Side-chain swaps in an antibody Fv against a DUF2508 family protein

The target was a DUF2508 family protein from Eubacteriales: MKIKDAAPVQDSRKQQLLEDIARTKSALDRAYSNFENVIDPDLIDSSIYELQSIQMRYRFLLRQASLLEESS

The starting Fv, with heavy (HC) and light (LC) chains each numbered sequentially, was: VH: EVQLQQSGAELVKAGASVKLSCPASGLRIAIDMMHWVKQRPEQGLEWIGRILPGRGTTKFDPKFQGKATITADTSSNTAYLQLSSLTSEDTAVYYCAREGFYYFDYWGQGTTLTVSS VL: DIQMTQSSSSFSVSLGDRVTITCKATEDIGNILAWYQQKPGSAPRLLISGAFFRATGVPSRFSGSGSGKDYTLSITSLQTEDVATYYCQQMESLPATFGGGTKLEIK

A model of the two together, with the target as the first chain:
């Protein structure tokens, strides 16, 4: 019998982290699409803040992934 | 389709200035980080700096402070790189690039600058 | 500034080989690392972001690994179209910096 997804606690954390990274990249794609036609300066600035927020979450998740790799 | 269609090759005399352009289509530069990268033969890739066109804010590698100016025009969706006081060390290919998440996912085709004496 | 070192400037390789290109940072860059492929006369092309995520359209024979200061690009089953120069790049902090490049040549 082959067990493909038998995961200790550490493997589950890594899998959740990879899923969070994937969702964050999808959120970026949606944000770019939502802002495609914005021309008002305040809305452009709002769009920049939203994109930067998504980018910072992505950076955080990449660093968490790096820390898991180092501890295993 | 995203395209960064850089301006054509330039031949410019030492001591002069040049302004290179990077018109974009298929993306809005106003909300993106737009970067410039220099490449000389045998010396690889050097980051020059970036602009966030919607705010007009820039950052530069200290090596290019005073040499490079980066601007953008959001109405024409175009980023610019100006190089001043040109020397033979400025002879290179210059790329514009869009930053995704801490990487460059779209690159222009490059503009070759040749500085003559 | 964070410096990026690729220890080999070139490799002579055979079709079908597995090739490993290394990249070392002077500081921990937290997986904020990309790999690019560049063919003569062309702009660089993104292969890998976040140390290990393949970009859209990049064949599965390309993979990235590593953490901290030490990162690796692997190419399995080398193809003729893989003849190029490969660069790593960090953006953990500005200025963004690139490795010196590793050129692959088919022998």
């Amino acid at each position: 019998m082959k067990i493909k997804d038998a995961a200790p606690v550490q493997d589950s954390r890594k899998q959740q982290l990879l899923e969070d990274i994937a969702r964050t990249k999808s959120a970026l794609d949606r944000a770019y699409s939502n802002f495609e036609n914005v021309i008002d300066p305040d809305l452009i600035d709002s769009s920049i803040y939203e994109l930067q927020s998504i980018q910072m979450r992505y950076r955080f998740l990449l660093r968490q992934a790096s820390l898991l790799e180092e501890s295993s | 389709e995203v395209q960064l269609q850089q301006s054509g090759a330039e031949l410019v005399k030492a001591g002069a200035s040049v302004k290179l352009s990077c018109p974009a289509s298929g993306l809005r530069i106003a909300i993106d980080m737009m970067h410039w990268v220099k490449q000389r033969p045998e010396q690889g890739l050097e980051w020059i700096g970036r602009i966030l066109p919607g705010r007009g804010t820039t950052k530069f590698d200290p090596k290019f402070q005073g040499k490079a100016t980066i601007t953008a025009d959001t109405s024409s969706n175009t980023a610019y790189l100006q190089l001043s006081s040109l020397t033979s060390e400025d002879t290179a290919v210059y790329y514009c690039a869009r930053e995704g998440f801490y990487y460059f996912d779209y690159w222009g085709q490059g503009t070759t600058l040749t500085v003559s004496s | 500034d964070i410096q990026m070192t690729q220890s080999s400037s070139s490799f002579s390789v055979s079709l079908g080989d597995r090739v490993t290109i290394t990249c070392k940072a002077t500081e921990d860059i937290g997986n904020i690392l990309a790999w690019y492929q560049q063919k003569p006369g062309s702009a660089p092309r993104l292969l890998i972001s976040g140390a290990f995520f393949r970009a859209t359209g990049v064949p599965s024979r390309f993979s990235g690994s590593g953490s901290g200061k030490d990162y690796t690009l692997s190419i399995t089953s080398l193809q003729t179209e893989d003849v190029a120069t490969y660069y790593c790049q960090q953006m953990e902090s500005l200025p963004a910096t690139f490795g010196g490049g590793t050129k692959l040549e088919i022998k």

All structures, and all gains, losses and ties in binding, were computed rather than measured.

The first design swapped F to L at HC position 101, and its predicted binding was stronger than that of the starting Fv. In CDR-H3, the phenylalanine had rested against target T24, L28, I54, Q55 and Y58. Leucine kept L28, Q55 and Y58, while HC R28 and R98 gained hydrogen bonds and HC Y103 lost its bond. The smaller side chain may have let the heavy chain settle better. This design became the template.

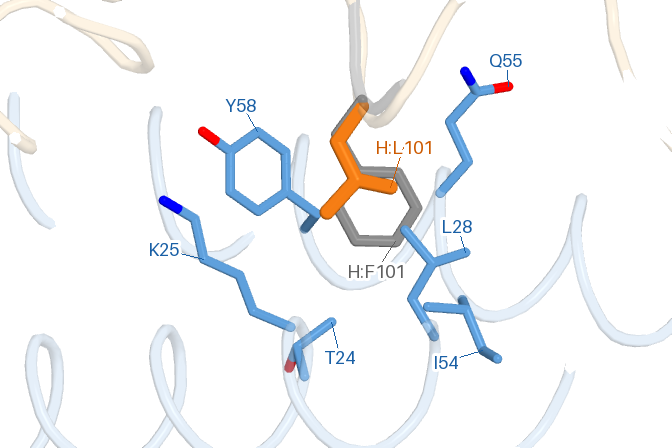
F to L at HC 101 near target L28, Q55 and Y58, with the old side chain gray, the new one orange and target residues blue. Each close-up shows one of several predicted models, with close polar atoms joined by dashes; the text follows the consensus of the predictions, so the two can differ.

Swapping G to Y at LC position 50 rendered the binder far less potent in the prediction. This CDR-L2 glycine had only grazed target Y58 and L62, and the tyrosine design could not be placed reliably. There was probably no room for a ring.

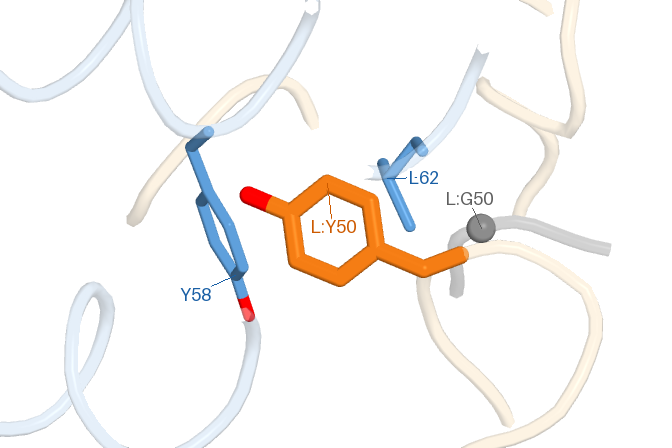
G to Y at LC 50, with target Y58 and L62.

With I to F at LC position 32, the modelled interaction was essentially unaffected. Either CDR-L1 side chain lay against target R59 and L62, so the larger ring found no new partner. The template kept isoleucine.

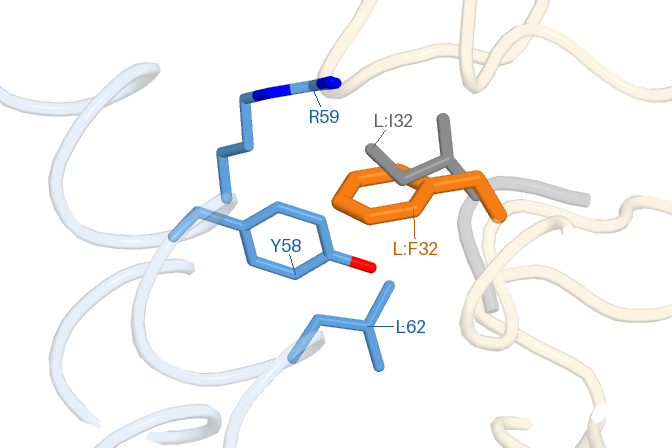
I to F at LC 32, with target R59 and L62.

After Y to Q at HC position 102, predicted binding was worse than the template's. The CDR-H3 tyrosine had covered target Q55, Y58 and R59, whereas glutamine reached only R59, and the hydrogen bonds gained earlier by HC R28 and R98 disappeared. A broad ring seemed to suit this stretch of helix better than a flexible amide.

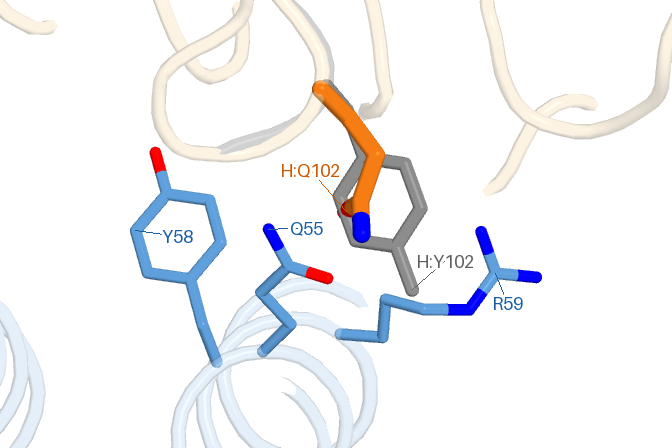
Y to Q at HC 102, with target Q55, Y58 and R59.

When L to Y was applied at HC position 52, computed binding went down. Tyrosine kept this CDR-H2 position's contact with target I48 and added Q52. Hydrogen bonds formed elsewhere, although the one from HC R98 to target Y32 was lost. The contacts did not clearly explain the decline.

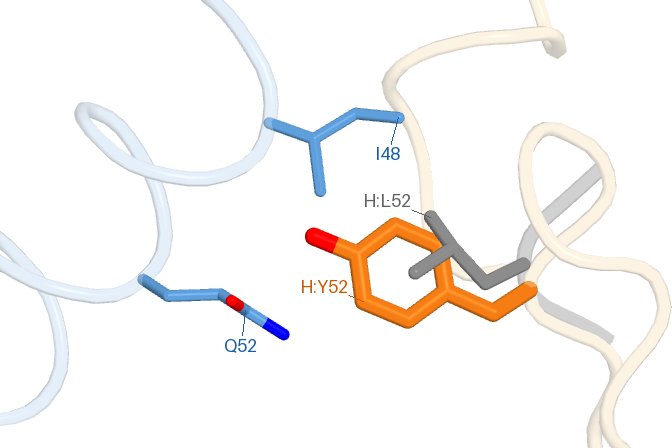
L to Y at HC 52, with target I48 and Q52.

With R to Y at HC position 55 and N to Q at LC position 31 both included, the binder was predicted to underperform the template badly. The CDR-H2 arginine had formed a salt bridge with target D45 and lain along I48 and Y49, while the CDR-L1 asparagine had touched target S66. No trustworthy complex emerged, and this design alone could not divide the blame.

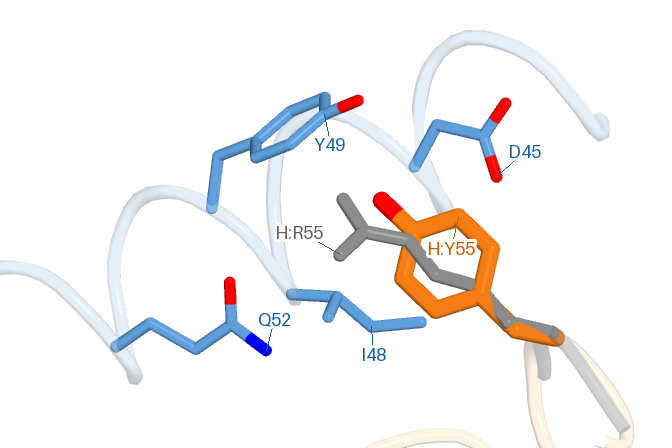
R to Y at HC 55, with target D45, I48 and Y49.

The next design swapped G to S at LC position 50, and its predicted binding was weaker than the template's. Serine pressed against target Y58 and L62 and hydrogen-bonded to Y58, but LC N31 lost target S66 and LC F53 lost target L18. Despite added heavy-chain contacts, even a small side chain here appeared to nudge the light chain out of place.

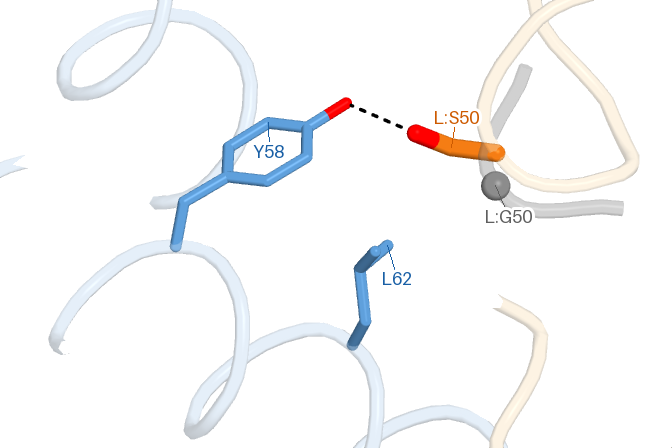
G to S at LC 50, with target Y58 and L62.

On its own, R to Y at HC position 55 made the modelled binder far less potent. Tyrosine touched target D45 and I48 but gave up Y49 and the salt bridge. A neutral ring cannot complement aspartate's charge, which likely explained much of the drop.

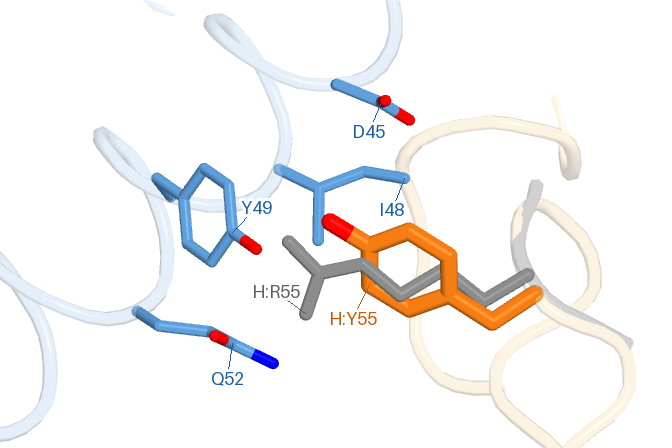
R to Y at HC 55, with target D45, I48, Y49 and Q52.

With L to I at HC position 101, the predicted interaction suffered. Isoleucine held target L28 and Y58 but traded Q55 for K25, and HC R98 came away from target Y32. Since the two side chains are equal in size, branching nearer the backbone was the plausible cause.

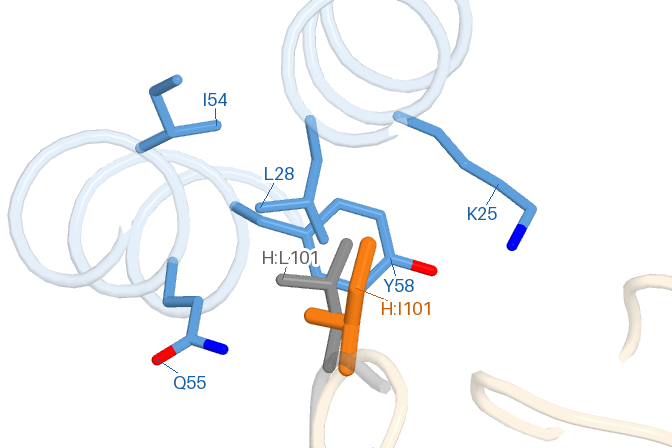
L to I at HC 101, with target K25, L28, Q55 and Y58.

After F to L at LC position 53, computed binding was better than the template's. The CDR-L2 phenylalanine had sat on target L18 and I21. Leucine lay against I21 and Y58, and neighbouring LC F52 reached target L62. A compact hydrophobic residue apparently fitted this patch more snugly, and the swap joined the template.

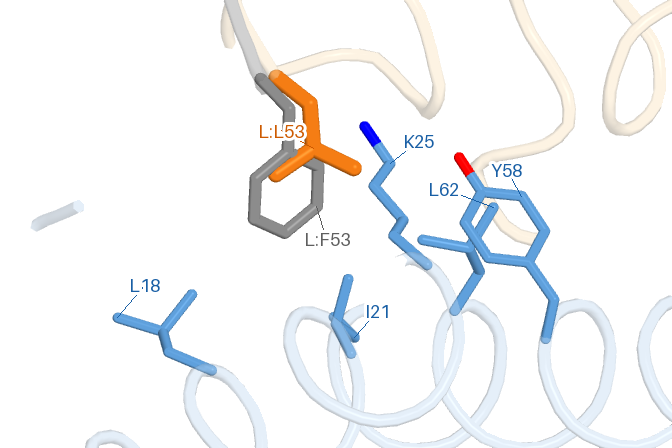
F to L at LC 53, with target L18, I21 and Y58.

When L to I was applied at HC position 52, predicted binding stayed about flat. Both residues leaned on target I48, suggesting that either aliphatic shape served. Leucine was retained.

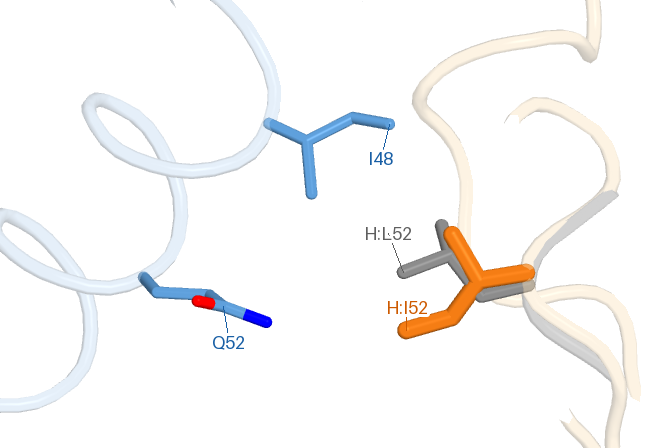
L to I at HC 52, with target I48 and Q52.

With G to D at LC position 50 included, the binder was expected to fall far short of the template. Glycine had sat just within reach of target Y58 and L62, and aspartate left the binding geometry uncertain. Crowding a charged group against those largely nonpolar residues was probably costly.

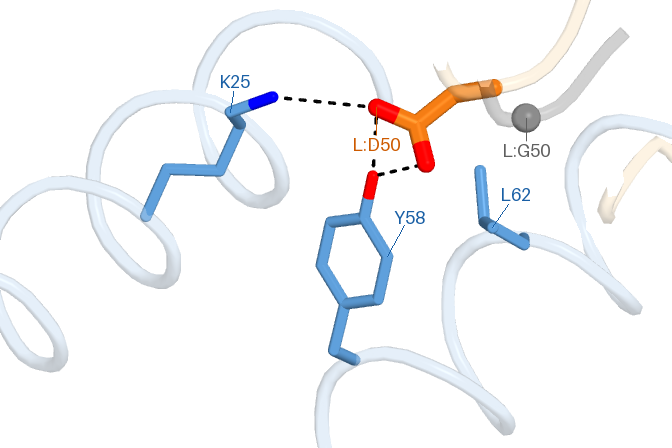
G to D at LC 50, with target K25, Y58 and L62.

Another design swapped L to R at LC position 53, and its modelled binding was far weaker than the template's. Arginine still touched target I21 but replaced packing against Y58 with a hydrogen bond, and HC Y102 also lost its hold on that ring. The polar bond seemed a poor substitute for hydrophobic cover.

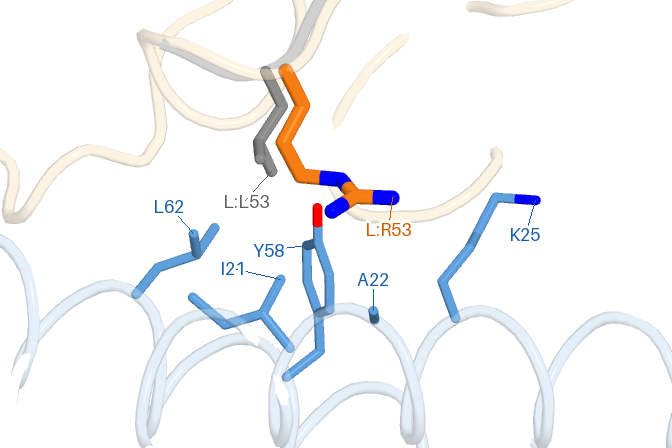
L to R at LC 53, with target I21 and Y58.

Together, R to M at HC position 28 and R to V at HC position 55 rendered the binder far less potent by prediction. In CDR-H1, R28 had hydrogen-bonded to the backbone of target F35, E36 and V38, while HC R55 had paired with target D45. Neither nonpolar side chain could supply such bonds, but no dependable structure resulted, and each swap's share remained unknown.

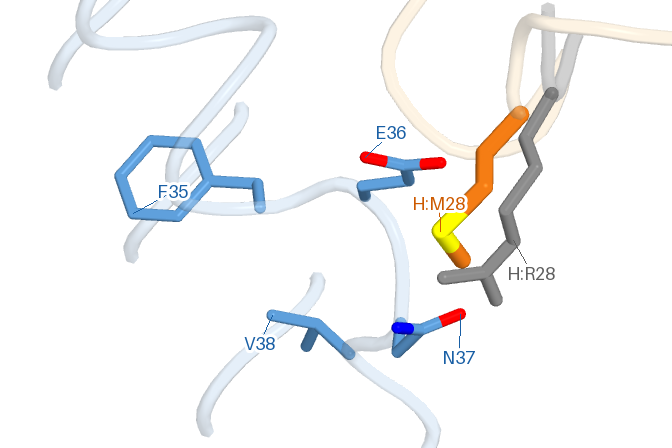
R to M at HC 28, with target F35, E36 and V38.

With M to Y at HC position 33 and G to Y at HC position 100, the predicted interaction benefited. The CDR-H1 methionine had made no lasting contact, whereas its replacement hydrogen-bonded to target Q52. The CDR-H3 glycine had only skimmed target Q55, whereas tyrosine spread over target K25, L28 and Y32 and hydrogen-bonded to D29. These gains presumably outweighed losing HC E99's bond to target Q55 and LC L53's contact with target Y58. Neither swap was tested alone, and both entered the template.

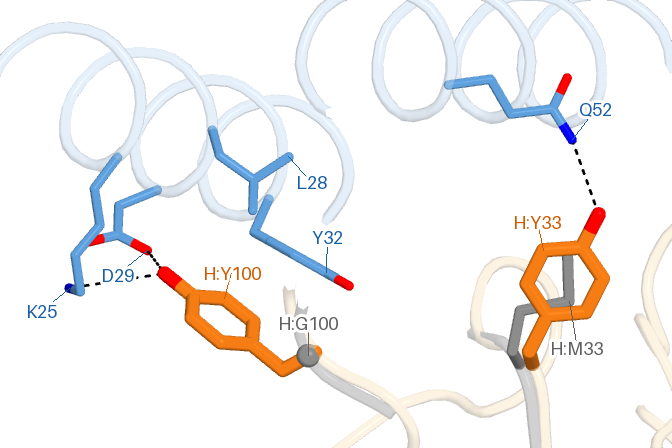
M to Y at HC 33 and G to Y at HC 100, with target K25, L28, D29, Y32 and Q52.

After D to E at LC position 28, computed binding was on par with the template's. This CDR-L1 position lost its salt bridge to target R63 and stayed near the similarly charged E70. New hydrogen bonds from HC R55 and the LC G68 backbone may have compensated. The template kept aspartate.

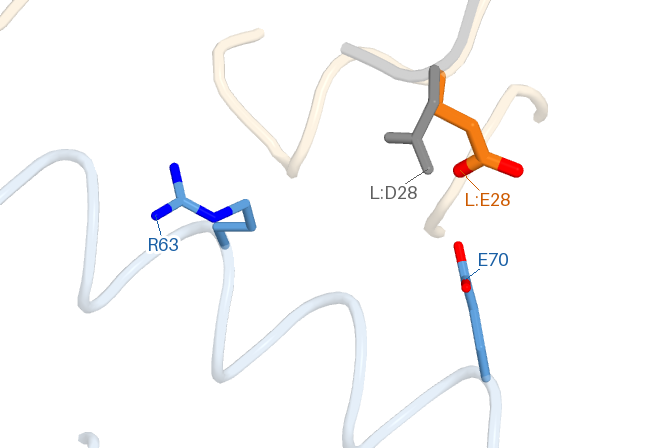
D to E at LC 28, with target R63 and E70.

When G to E at LC position 50 and F to L at LC position 52 were applied, predicted binding fell sharply. Where glycine had merely brushed target L62, glutamate contacted Y58 and L62 and formed a salt bridge with K25. However, leucine lost the phenylalanine's contacts with target L18 and A65, and LC N31 and S67 left target S66. This resembled the displacement inferred for serine at LC 50, though either swap could have contributed.

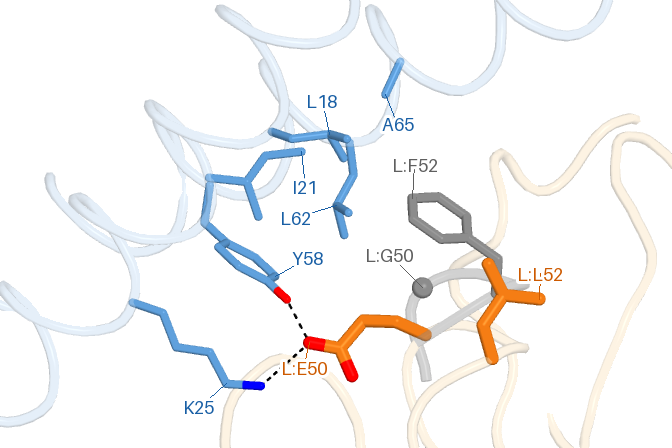
G to E at LC 50 and F to L at LC 52, with target L18, K25, Y58, L62 and A65.

The best design, predicted to bind far better than the start through a confidently modelled interface, carried HC Y33, Y100 and L101 and LC L53: VH: EVQLQQSGAELVKAGASVKLSCPASGLRIAIDYMHWVKQRPEQGLEWIGRILPGRGTTKFDPKFQGKATITADTSSNTAYLQLSSLTSEDTAVYYCAREYLYYFDYWGQGTTLTVSS VL: DIQMTQSSSSFSVSLGDRVTITCKATEDIGNILAWYQQKPGSAPRLLISGAFLRATGVPSRFSGSGSGKDYTLSITSLQTEDVATYYCQQMESLPATFGGGTKLEIK

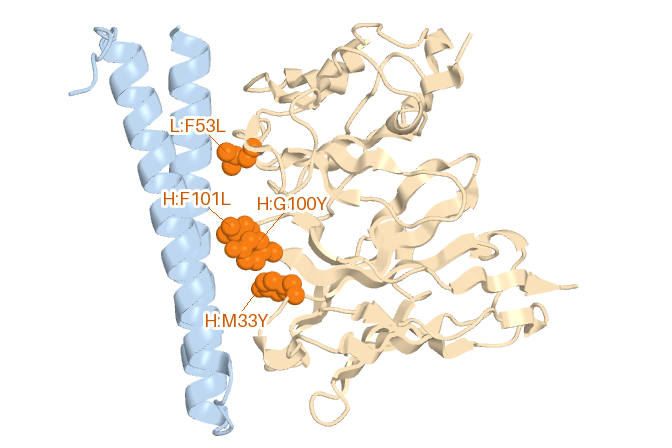
The final complex, with the target pale blue, the binder pale orange and the changed side chains as orange spheres.

The predictions favored well-fitted hydrophobic side chains along the target's helices, supported by specific polar bonds. In CDR-H3, that meant leucine at HC 101 against target L28 and Y58, and tyrosine at HC 102 across target Q55, Y58 and R59. Tyrosines at HC 33 and 100 were favored as a pair. HC 55 called for arginine opposite target D45, while HC R28 held the target backbone and HC I31, never varied, sat among target Y32, F35, I48 and L51. HC 52 accepted leucine or isoleucine.

On the light chain, the predictions favored glycine at LC 50 and leucine at LC 53, beside the retained LC F52. LC 32 tolerated isoleucine or phenylalanine, LC 28 took either acid, and the unvaried LC E92 paired with target R59. They disfavored every side chain tried at LC 50, arginine at LC 53, tyrosine at HC 52 or 55, isoleucine at HC 101 and glutamine at HC 102. An added hydrogen bond or salt bridge was no guarantee of better predicted binding when nearby packing was lost.